Side-chain replacements in a minibinder against an N-acetyltransferase

The target is an N-acetyltransferase from Mycobacteriales.

Target sequence: MNEFDPHNPPAEFFISDEQGMPIGRVNVDRLQSDATLLMYDMAASAGDDDATDRVSVEWLSRHDPEYFGYLATAALSLTVRCILGPVLEACDAAGLRLRAGLLDARDNAHRTLGADE

Starting binder sequence: NITLEEMVEIAKAIVLGDGDDSIEVEIDEDEDDGDSTITVILKDDSEETRIKAFYFIIVMILLWNYLRVKNN

A model of the two together, with the target as the first chain:
Amino acid sequence: MNEFDPHNPPAEFFISDEQGMPIGRVNVDRLQSDATLLMYDMAASAGDDDATDRVSVEWLSRHDPEYFGYLATAALSLTVRCILGPVLEACDAAGLRLRAGLLDARDNAHRTLGADE
Amino acid sequence: NITLEEMVEIAKAIVLGDGDDSIEVEIDEDEDDGDSTITVILKDDSEETRIKAFYFIIVMILLWNYLRVKNN
Repeated sequence: MNEFDPHNPPAEFFISDEQGMPIGRVNVDRLQSDATLLMYDMAASAGDDDATDRVSVEWLSRHDPEYFGYLATAALSLTVRCILGPVLEACDAAGLRLRAGLLDARDNAHRTLGADE
Repeated sequence: NITLEEMVEIAKAIVLGDGDDSIEVEIDEDEDDGDSTITVILKDDSEETRIKAFYFIIVMILLWNYLRVKNN
């Protein structure tokens, strides 16, 4: 069945050469589980920079760099969706204009850091 | 709705330029349990092609996360 079901993603990615020699493998369920754990470890460390650094070093040391690339990417996405989004929604409901401030900061960052100065 | 094949083509379009066939992607779905396996086949042994495969998988992961939220 070719229709995508976001609640039942592919089980694995394989990377091979033309001869079928295996180069890499990513188990998607394991990746999603690891990314969820990394997200919570990072989020719980918020406000304690040394703790945040330790989380990063510990997770990096347990995985090869390519897998950590996938892992960190997934965890970043989950952090936005599962942590930052709900926090900003709660702030909106309380009348705190943090979302507008965040958008201004994004625009300023692109103006000053993304430009060919 | 989007099919897995369409999703793969979107990810390839993001990572590869027009006419770039340095990677191929095969989808193998097990009809008995519904699991899919995606194989990324490198058409040469250059580091640039390995990096493209890496980014392809990253884009696929991001698309999955986006579609899960949209369908929530």

All structures and all shifts in binding described here come from computation, and none has been checked by experiment.

The first mutant changes the binder's Thr3 to Lys and Gly34 to His, and predicted binding is unchanged. Loop position 3 only grazes target residues Asn2 to Phe4 with either side chain. His34 adds packing and a backbone hydrogen bond to target Asn8, to no evident benefit. The starting design remains the baseline, the design on which the next mutant is built and against which it is judged.

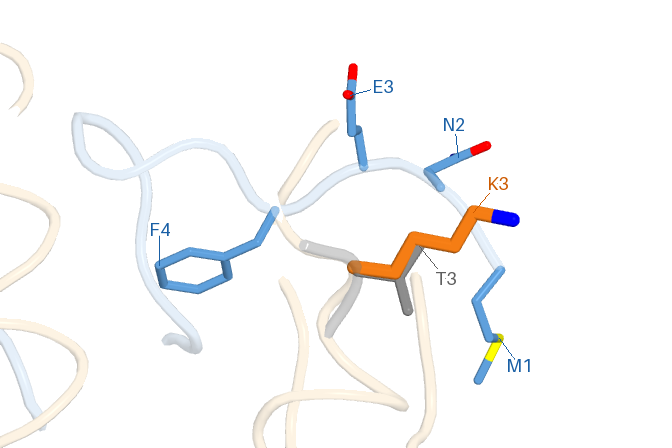
Thr3 to Lys beside target Met1 to Phe4, with the old side chain gray, the new one orange and target residues blue. Each close-up shows one of several predicted models, with close polar atoms joined by dashes; the description keeps to bonds found in a majority of the models.

Replacing Gly34 with Ala and Ile57 with Lys is predicted to diminish binding sharply. Ile57, in the binder's second helix, rests against target Phe13, Ile15 and Tyr70. The mutant has no reliable bound model, but burying a charge among these largely nonpolar groups is a likely cost.

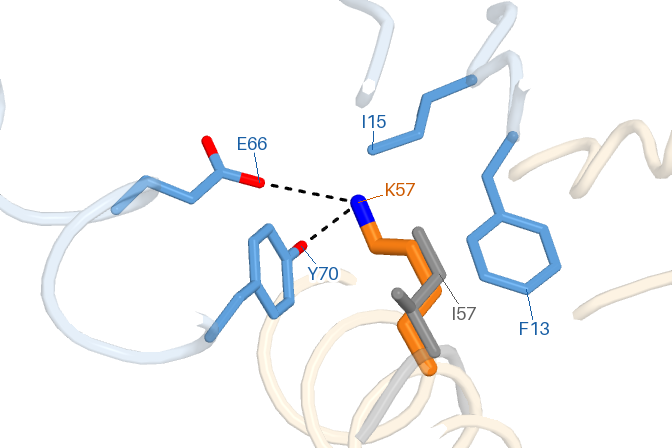
Ile57 to Lys near target Phe13, Ile15 and Tyr70.

Pairing Ile57 to Lys with Glu29 to Arg also gives far lower predicted affinity and no trustworthy pose. Glu29, in the binder's first strand, scarcely reaches target Asn2. The lysine common to both mutants is the stronger suspect, although it is never tested alone.

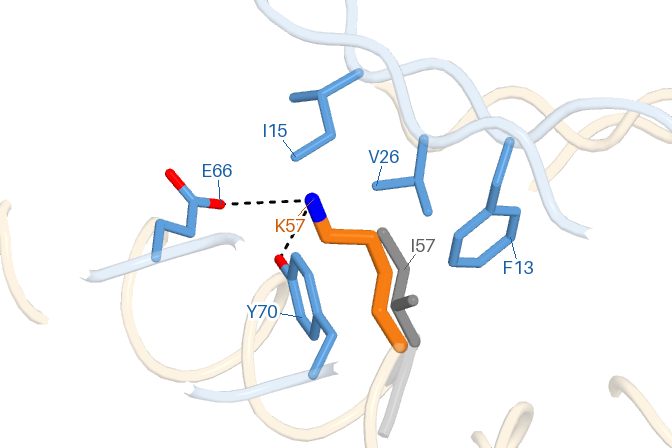
Ile57 to Lys with target Phe13, Ile15, Val26 and Tyr70.

With Leu4 to Met and Val40 to Arg, the design is predicted to bind much worse. Leu4, in the first helix, lies on target Pro10, while Val40, in the second strand, pairs its backbone with target Phe14 and Ser16. A long, charged arginine may disturb this pairing, but the mutant's placement is uncertain and the methionine may contribute.

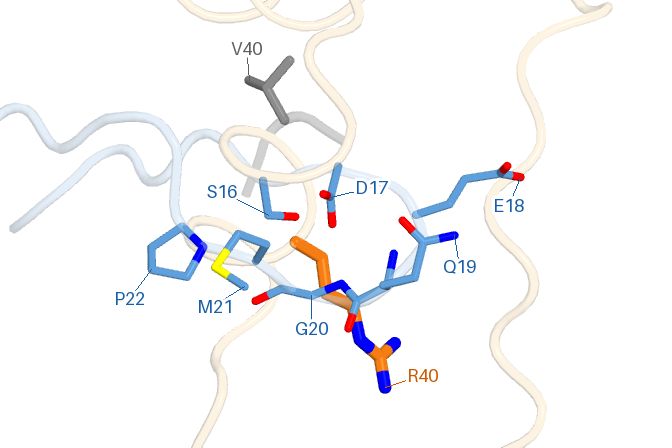
Val40 to Arg, laid onto the earlier design's pose, beside target Ser16 to Pro22.

Changing Ile57 to Met and Ile58 to Tyr is expected to hurt greatly. Both isoleucines meet target Tyr70, and Ile58 also touches target Thr73. No dependable complex emerges, perhaps because longer and bulkier side chains crowd this face of the helix.

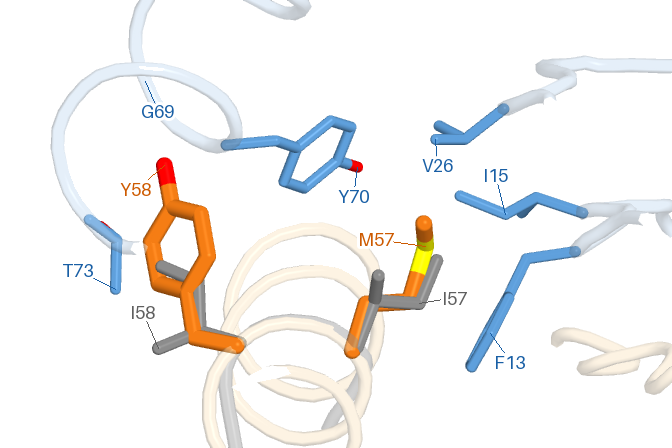
Ile57 to Met and Ile58 to Tyr near target Phe13, Tyr70 and Thr73.

Changing Val40 to Ile and Tyr66 to Lys is predicted to boost binding. Ile40 keeps the backbone bonds to target Phe14 and Ser16 and, like valine, has the branched shape that suits a strand. In the second helix, Lys66 lies against target Arg81, which the tyrosine hardly reached. Both are positive, so any benefit there presumably comes from packing. Either replacement could be responsible, and both enter the baseline.

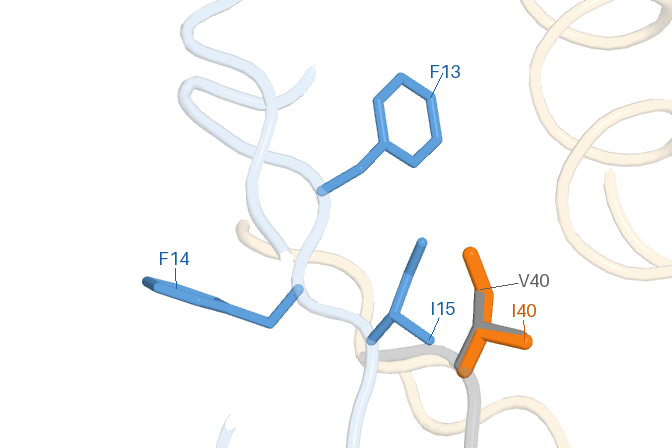
Val40 to Ile beside target Phe13, Phe14 and Ile15.

Next come Asn65 to Gln and Arg68 to Leu in the second helix, and predicted affinity is higher. Asn65 hydrogen-bonds to the backbone of target Ala74 and touches target Leu78. The longer glutamine keeps these contacts and also bonds to target Gln32 and Ser77. Leu68 settles on target Pro6 and His7, where arginine made only glancing contact. Better polar reach and closer packing may both matter, and this mutant becomes the baseline.

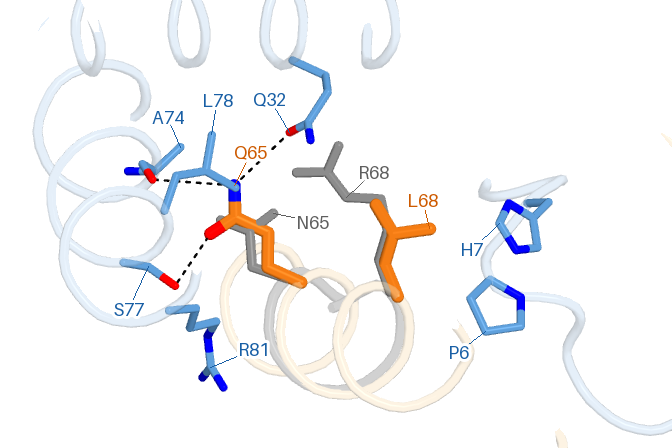
Asn65 to Gln and Arg68 to Leu with target Pro6, His7, Gln32, Ala74 and Ser77.

Phe56 to Tyr with Ile58 to Val leaves predicted binding about the same. Position 56 gives up only a faint contact with target Phe13, and Val58 still meets target Tyr70 and Thr73, so a smaller side chain seems sufficient there. Neutral mutants like this one are not carried forward.

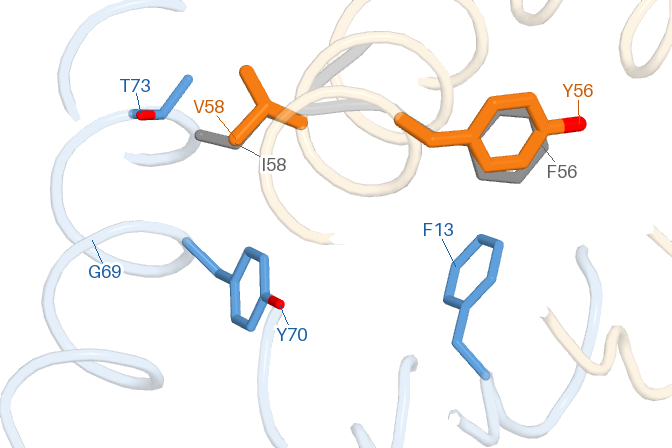
Ile58 to Val and Phe56 to Tyr near target Phe13, Tyr70 and Thr73.

Glu29 to Leu with Ile57 to Val is expected to make little difference. Position 29 stays off the interface. Val57 holds target Phe13 and Tyr70 but loses target Ile15, which the binder's Ile40 now touches, possibly in compensation.

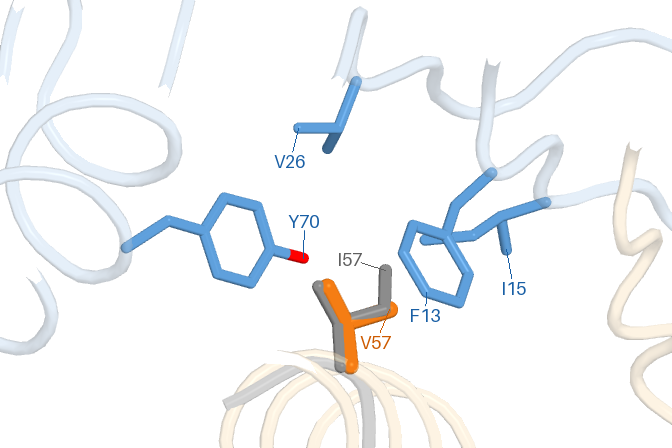
Ile57 to Val among target Phe13, Ile15, Val26 and Tyr70.

The mutant carrying Ile41 to Thr and Gln65 to Asp is predicted to bind worse. The shorter aspartate keeps the hydrogen bond to target Ser77 but loses those to target Gln32 and Ala74, plausibly because it lacks glutamine's reach and donor group. On the strand, Thr41 loses packing against target Glu18, so the cost may be shared.

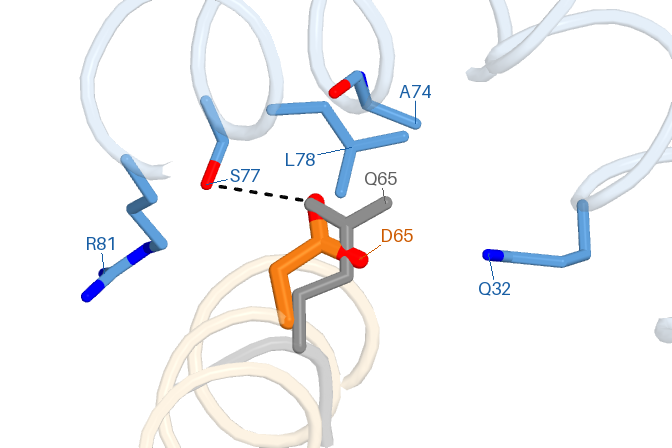
Gln65 to Asp beside target Gln32, Ala74, Ser77 and Leu78.

Replacing Glu29 with Asp and Asn72 with Leu has no clear effect on predicted affinity. Position 29 again makes no lasting contact. The binder's last residue loses its hydrogen bond to target His7, while a new salt bridge between binder Arg50 and target Glu66 may offset the loss.

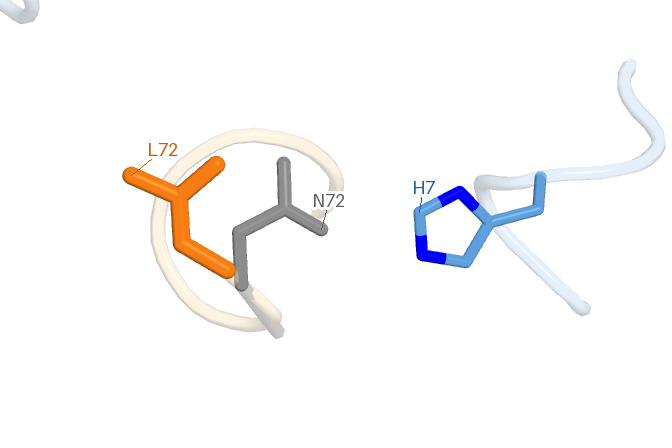
Asn72 to Leu next to target His7.

Glu29 to Leu with Leu67 to Gly is predicted to diminish binding. Leu67 covers target Phe4 and Pro6, whereas glycine only brushes the proline and may also loosen the helix. Since Leu29 appeared earlier in a neutral mutant, the glycine is the likelier cause.

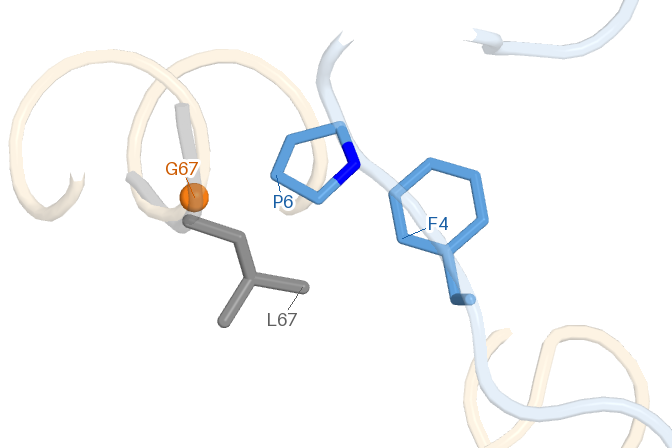
Leu67 to Gly beside target Phe4 and Pro6.

When Leu4 and Gln65 both change to Trp, predicted affinity is far lower. Trp4 gains contacts with target Asn2 and Pro9. Trp65 leans on target Gln32 and Leu78 but makes none of glutamine's hydrogen bonds, and the binder's Ile61, Lys66 and Leu67 each lose a contact. Bulk at position 65 may displace the helix, though a cost from Trp4 cannot be excluded.

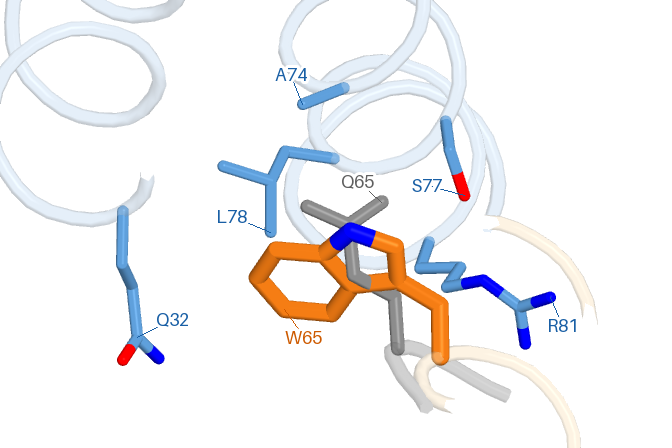
Gln65 to Trp with target Gln32, Ala74, Ser77 and Leu78.

Ser36 to Val with Asn71 to Thr is predicted to bind about as well as the baseline. Val36 keeps the strand's backbone bond to target Ala11 and adds packing on target Pro10. Position 71 trades contact with target Pro6 for a hydrogen bond to target His7. The binder's Thr37 and Thr39 slip off target Phe14, so gains and losses may cancel.

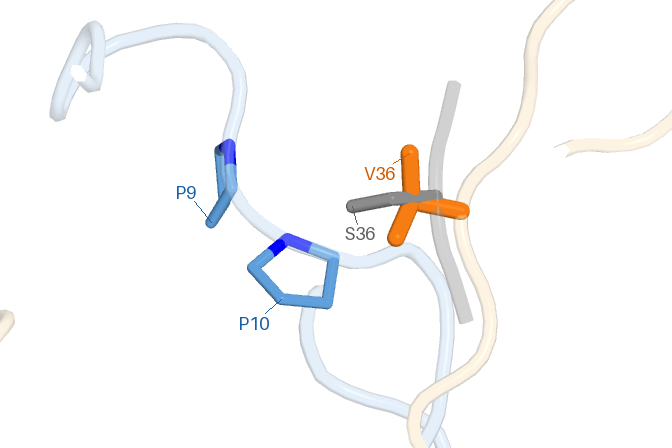
Ser36 to Val near target Pro9 and Pro10.

Changing Glu29 to Arg and Thr37 to Asn is expected to help. Asn37 still lies on target Phe14, and its amide adds a hydrogen bond to the backbone of target Glu12, which may reinforce the strand pairing. Arg29 has no stable target contact, making Asn37 the more plausible contributor. Both replacements join the baseline.

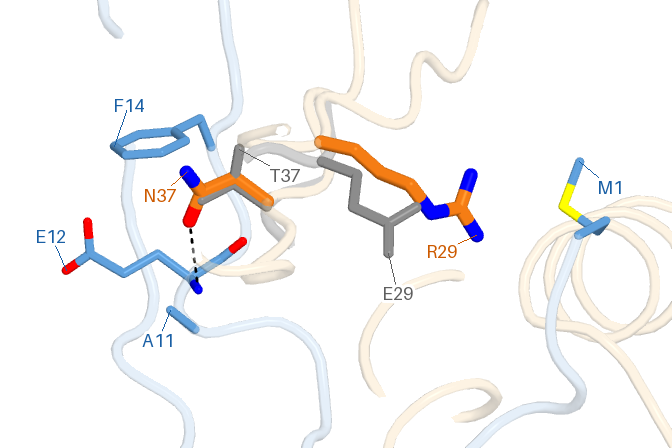
Thr37 to Asn and Glu29 to Arg with target Met1, Ala11, Glu12 and Phe14.

With Met7 to Leu and Phe54 to Arg, predicted affinity holds steady. Leu7 touches target Phe4 as methionine did. Arg54, in the second helix, loses target Gly69 but keeps target Tyr70 and forms a salt bridge with target Glu66. An acidic partner may explain why a charge is tolerated here.

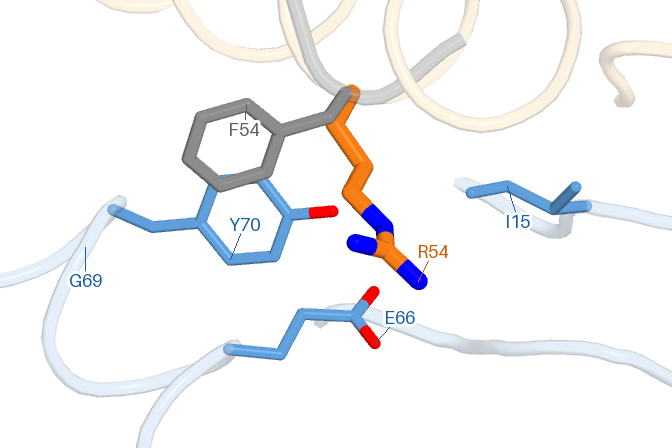
Phe54 to Arg beside target Glu66, Gly69 and Tyr70.

Ile2 to Trp with Asn37 to Leu is expected to hurt. Trp2 keeps the loop's backbone bond to target Phe4, but binder Asn1 loses its hydrogen bond to target Glu3. Leu37 contacts target Glu12 and Phe14 yet cannot make asparagine's side-chain bond. Either missing bond could account for the decline.

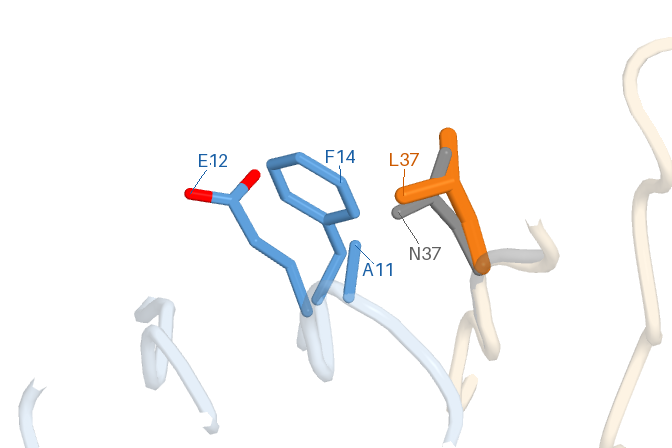
Asn37 to Leu near target Ala11, Glu12 and Phe14.

Replacing Ile41 with Gln and Leu42 with Met leaves predicted binding much as it was. Gln41 bonds to the backbone of target Asp17, and Met42 keeps target Ile15 while losing target Ile23. The salt bridge from binder Lys43 to target Glu18 disappears, and binder Asp45 approaches the target's acidic Asp17 and Glu18. Poorer charge pairing may cancel the new hydrogen bonding.

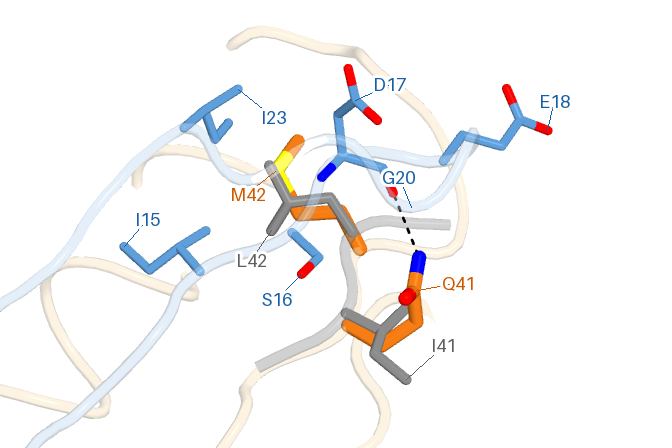
Leu42 to Met and Ile41 to Gln with target Ile15, Asp17, Glu18 and Ile23.

Phe54 to Tyr with Ile58 to Met is predicted to neither boost nor diminish binding. Tyr54 retains target Glu66 and Tyr70 and reaches target Ile15, while flexible Met58 spreads over target Gly69, Tyr70 and Thr73. The contacts do not explain why this wider coverage brings no gain.

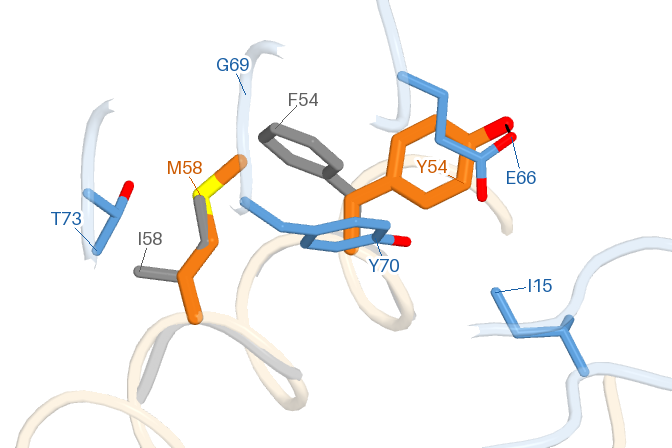
Phe54 to Tyr and Ile58 to Met near target Ile15, Glu66, Tyr70 and Thr73.

The best design overall carries Glu29 to Arg, Thr37 to Asn, Val40 to Ile, Asn65 to Gln, Tyr66 to Lys and Arg68 to Leu. It is predicted to bind far better than the starting design, with a confidently modelled interface.

Final binder sequence: NITLEEMVEIAKAIVLGDGDDSIEVEIDRDEDDGDSNITIILKDDSEETRIKAFYFIIVMILLWQKLLVKNN

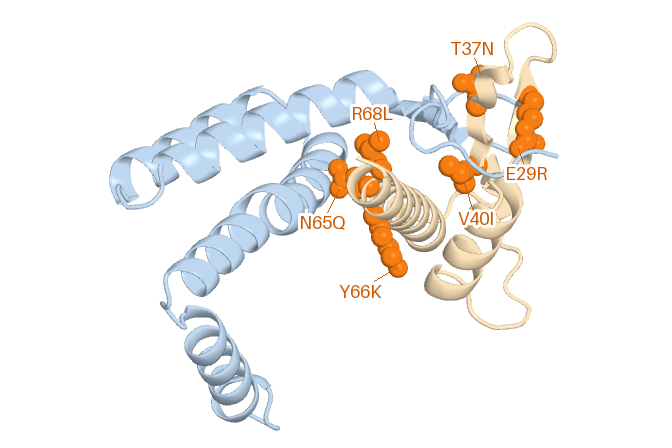
The final complex, with the target pale blue, the binder pale orange and side chains that differ from the start as orange spheres.

The predictions favor a binder that pairs a strand, positions 36 to 42, with the backbone of target Ala11 to Ser16 and lays a helix alongside it. On the strand they favor a hydrogen-bonding Asn37 and a branched, nonpolar Ile40. On the helix, position 57 suits a compact hydrophobic residue, Ile or Val, against target Phe13 and Tyr70. Position 58 accepts Ile, Val or Met, and position 54 accepts an aromatic ring or an arginine that meets target Glu66. Farther along, Gln65 bridges target Gln32, Ala74 and Ser77, Lys66 rests on target Arg81, and leucines at 67 and 68 cover the target loop containing Phe4, Pro6 and His7.

The predictions argue against Lys at binder position 57, enlarging 57 and 58 together, Arg at 40, Asp or Trp at 65, Gly at 67 and Leu at 37. Larger residues at positions 2 and 4 are also suspect. Because every mutant carries two replacements, each of these single-position preferences remains an inference.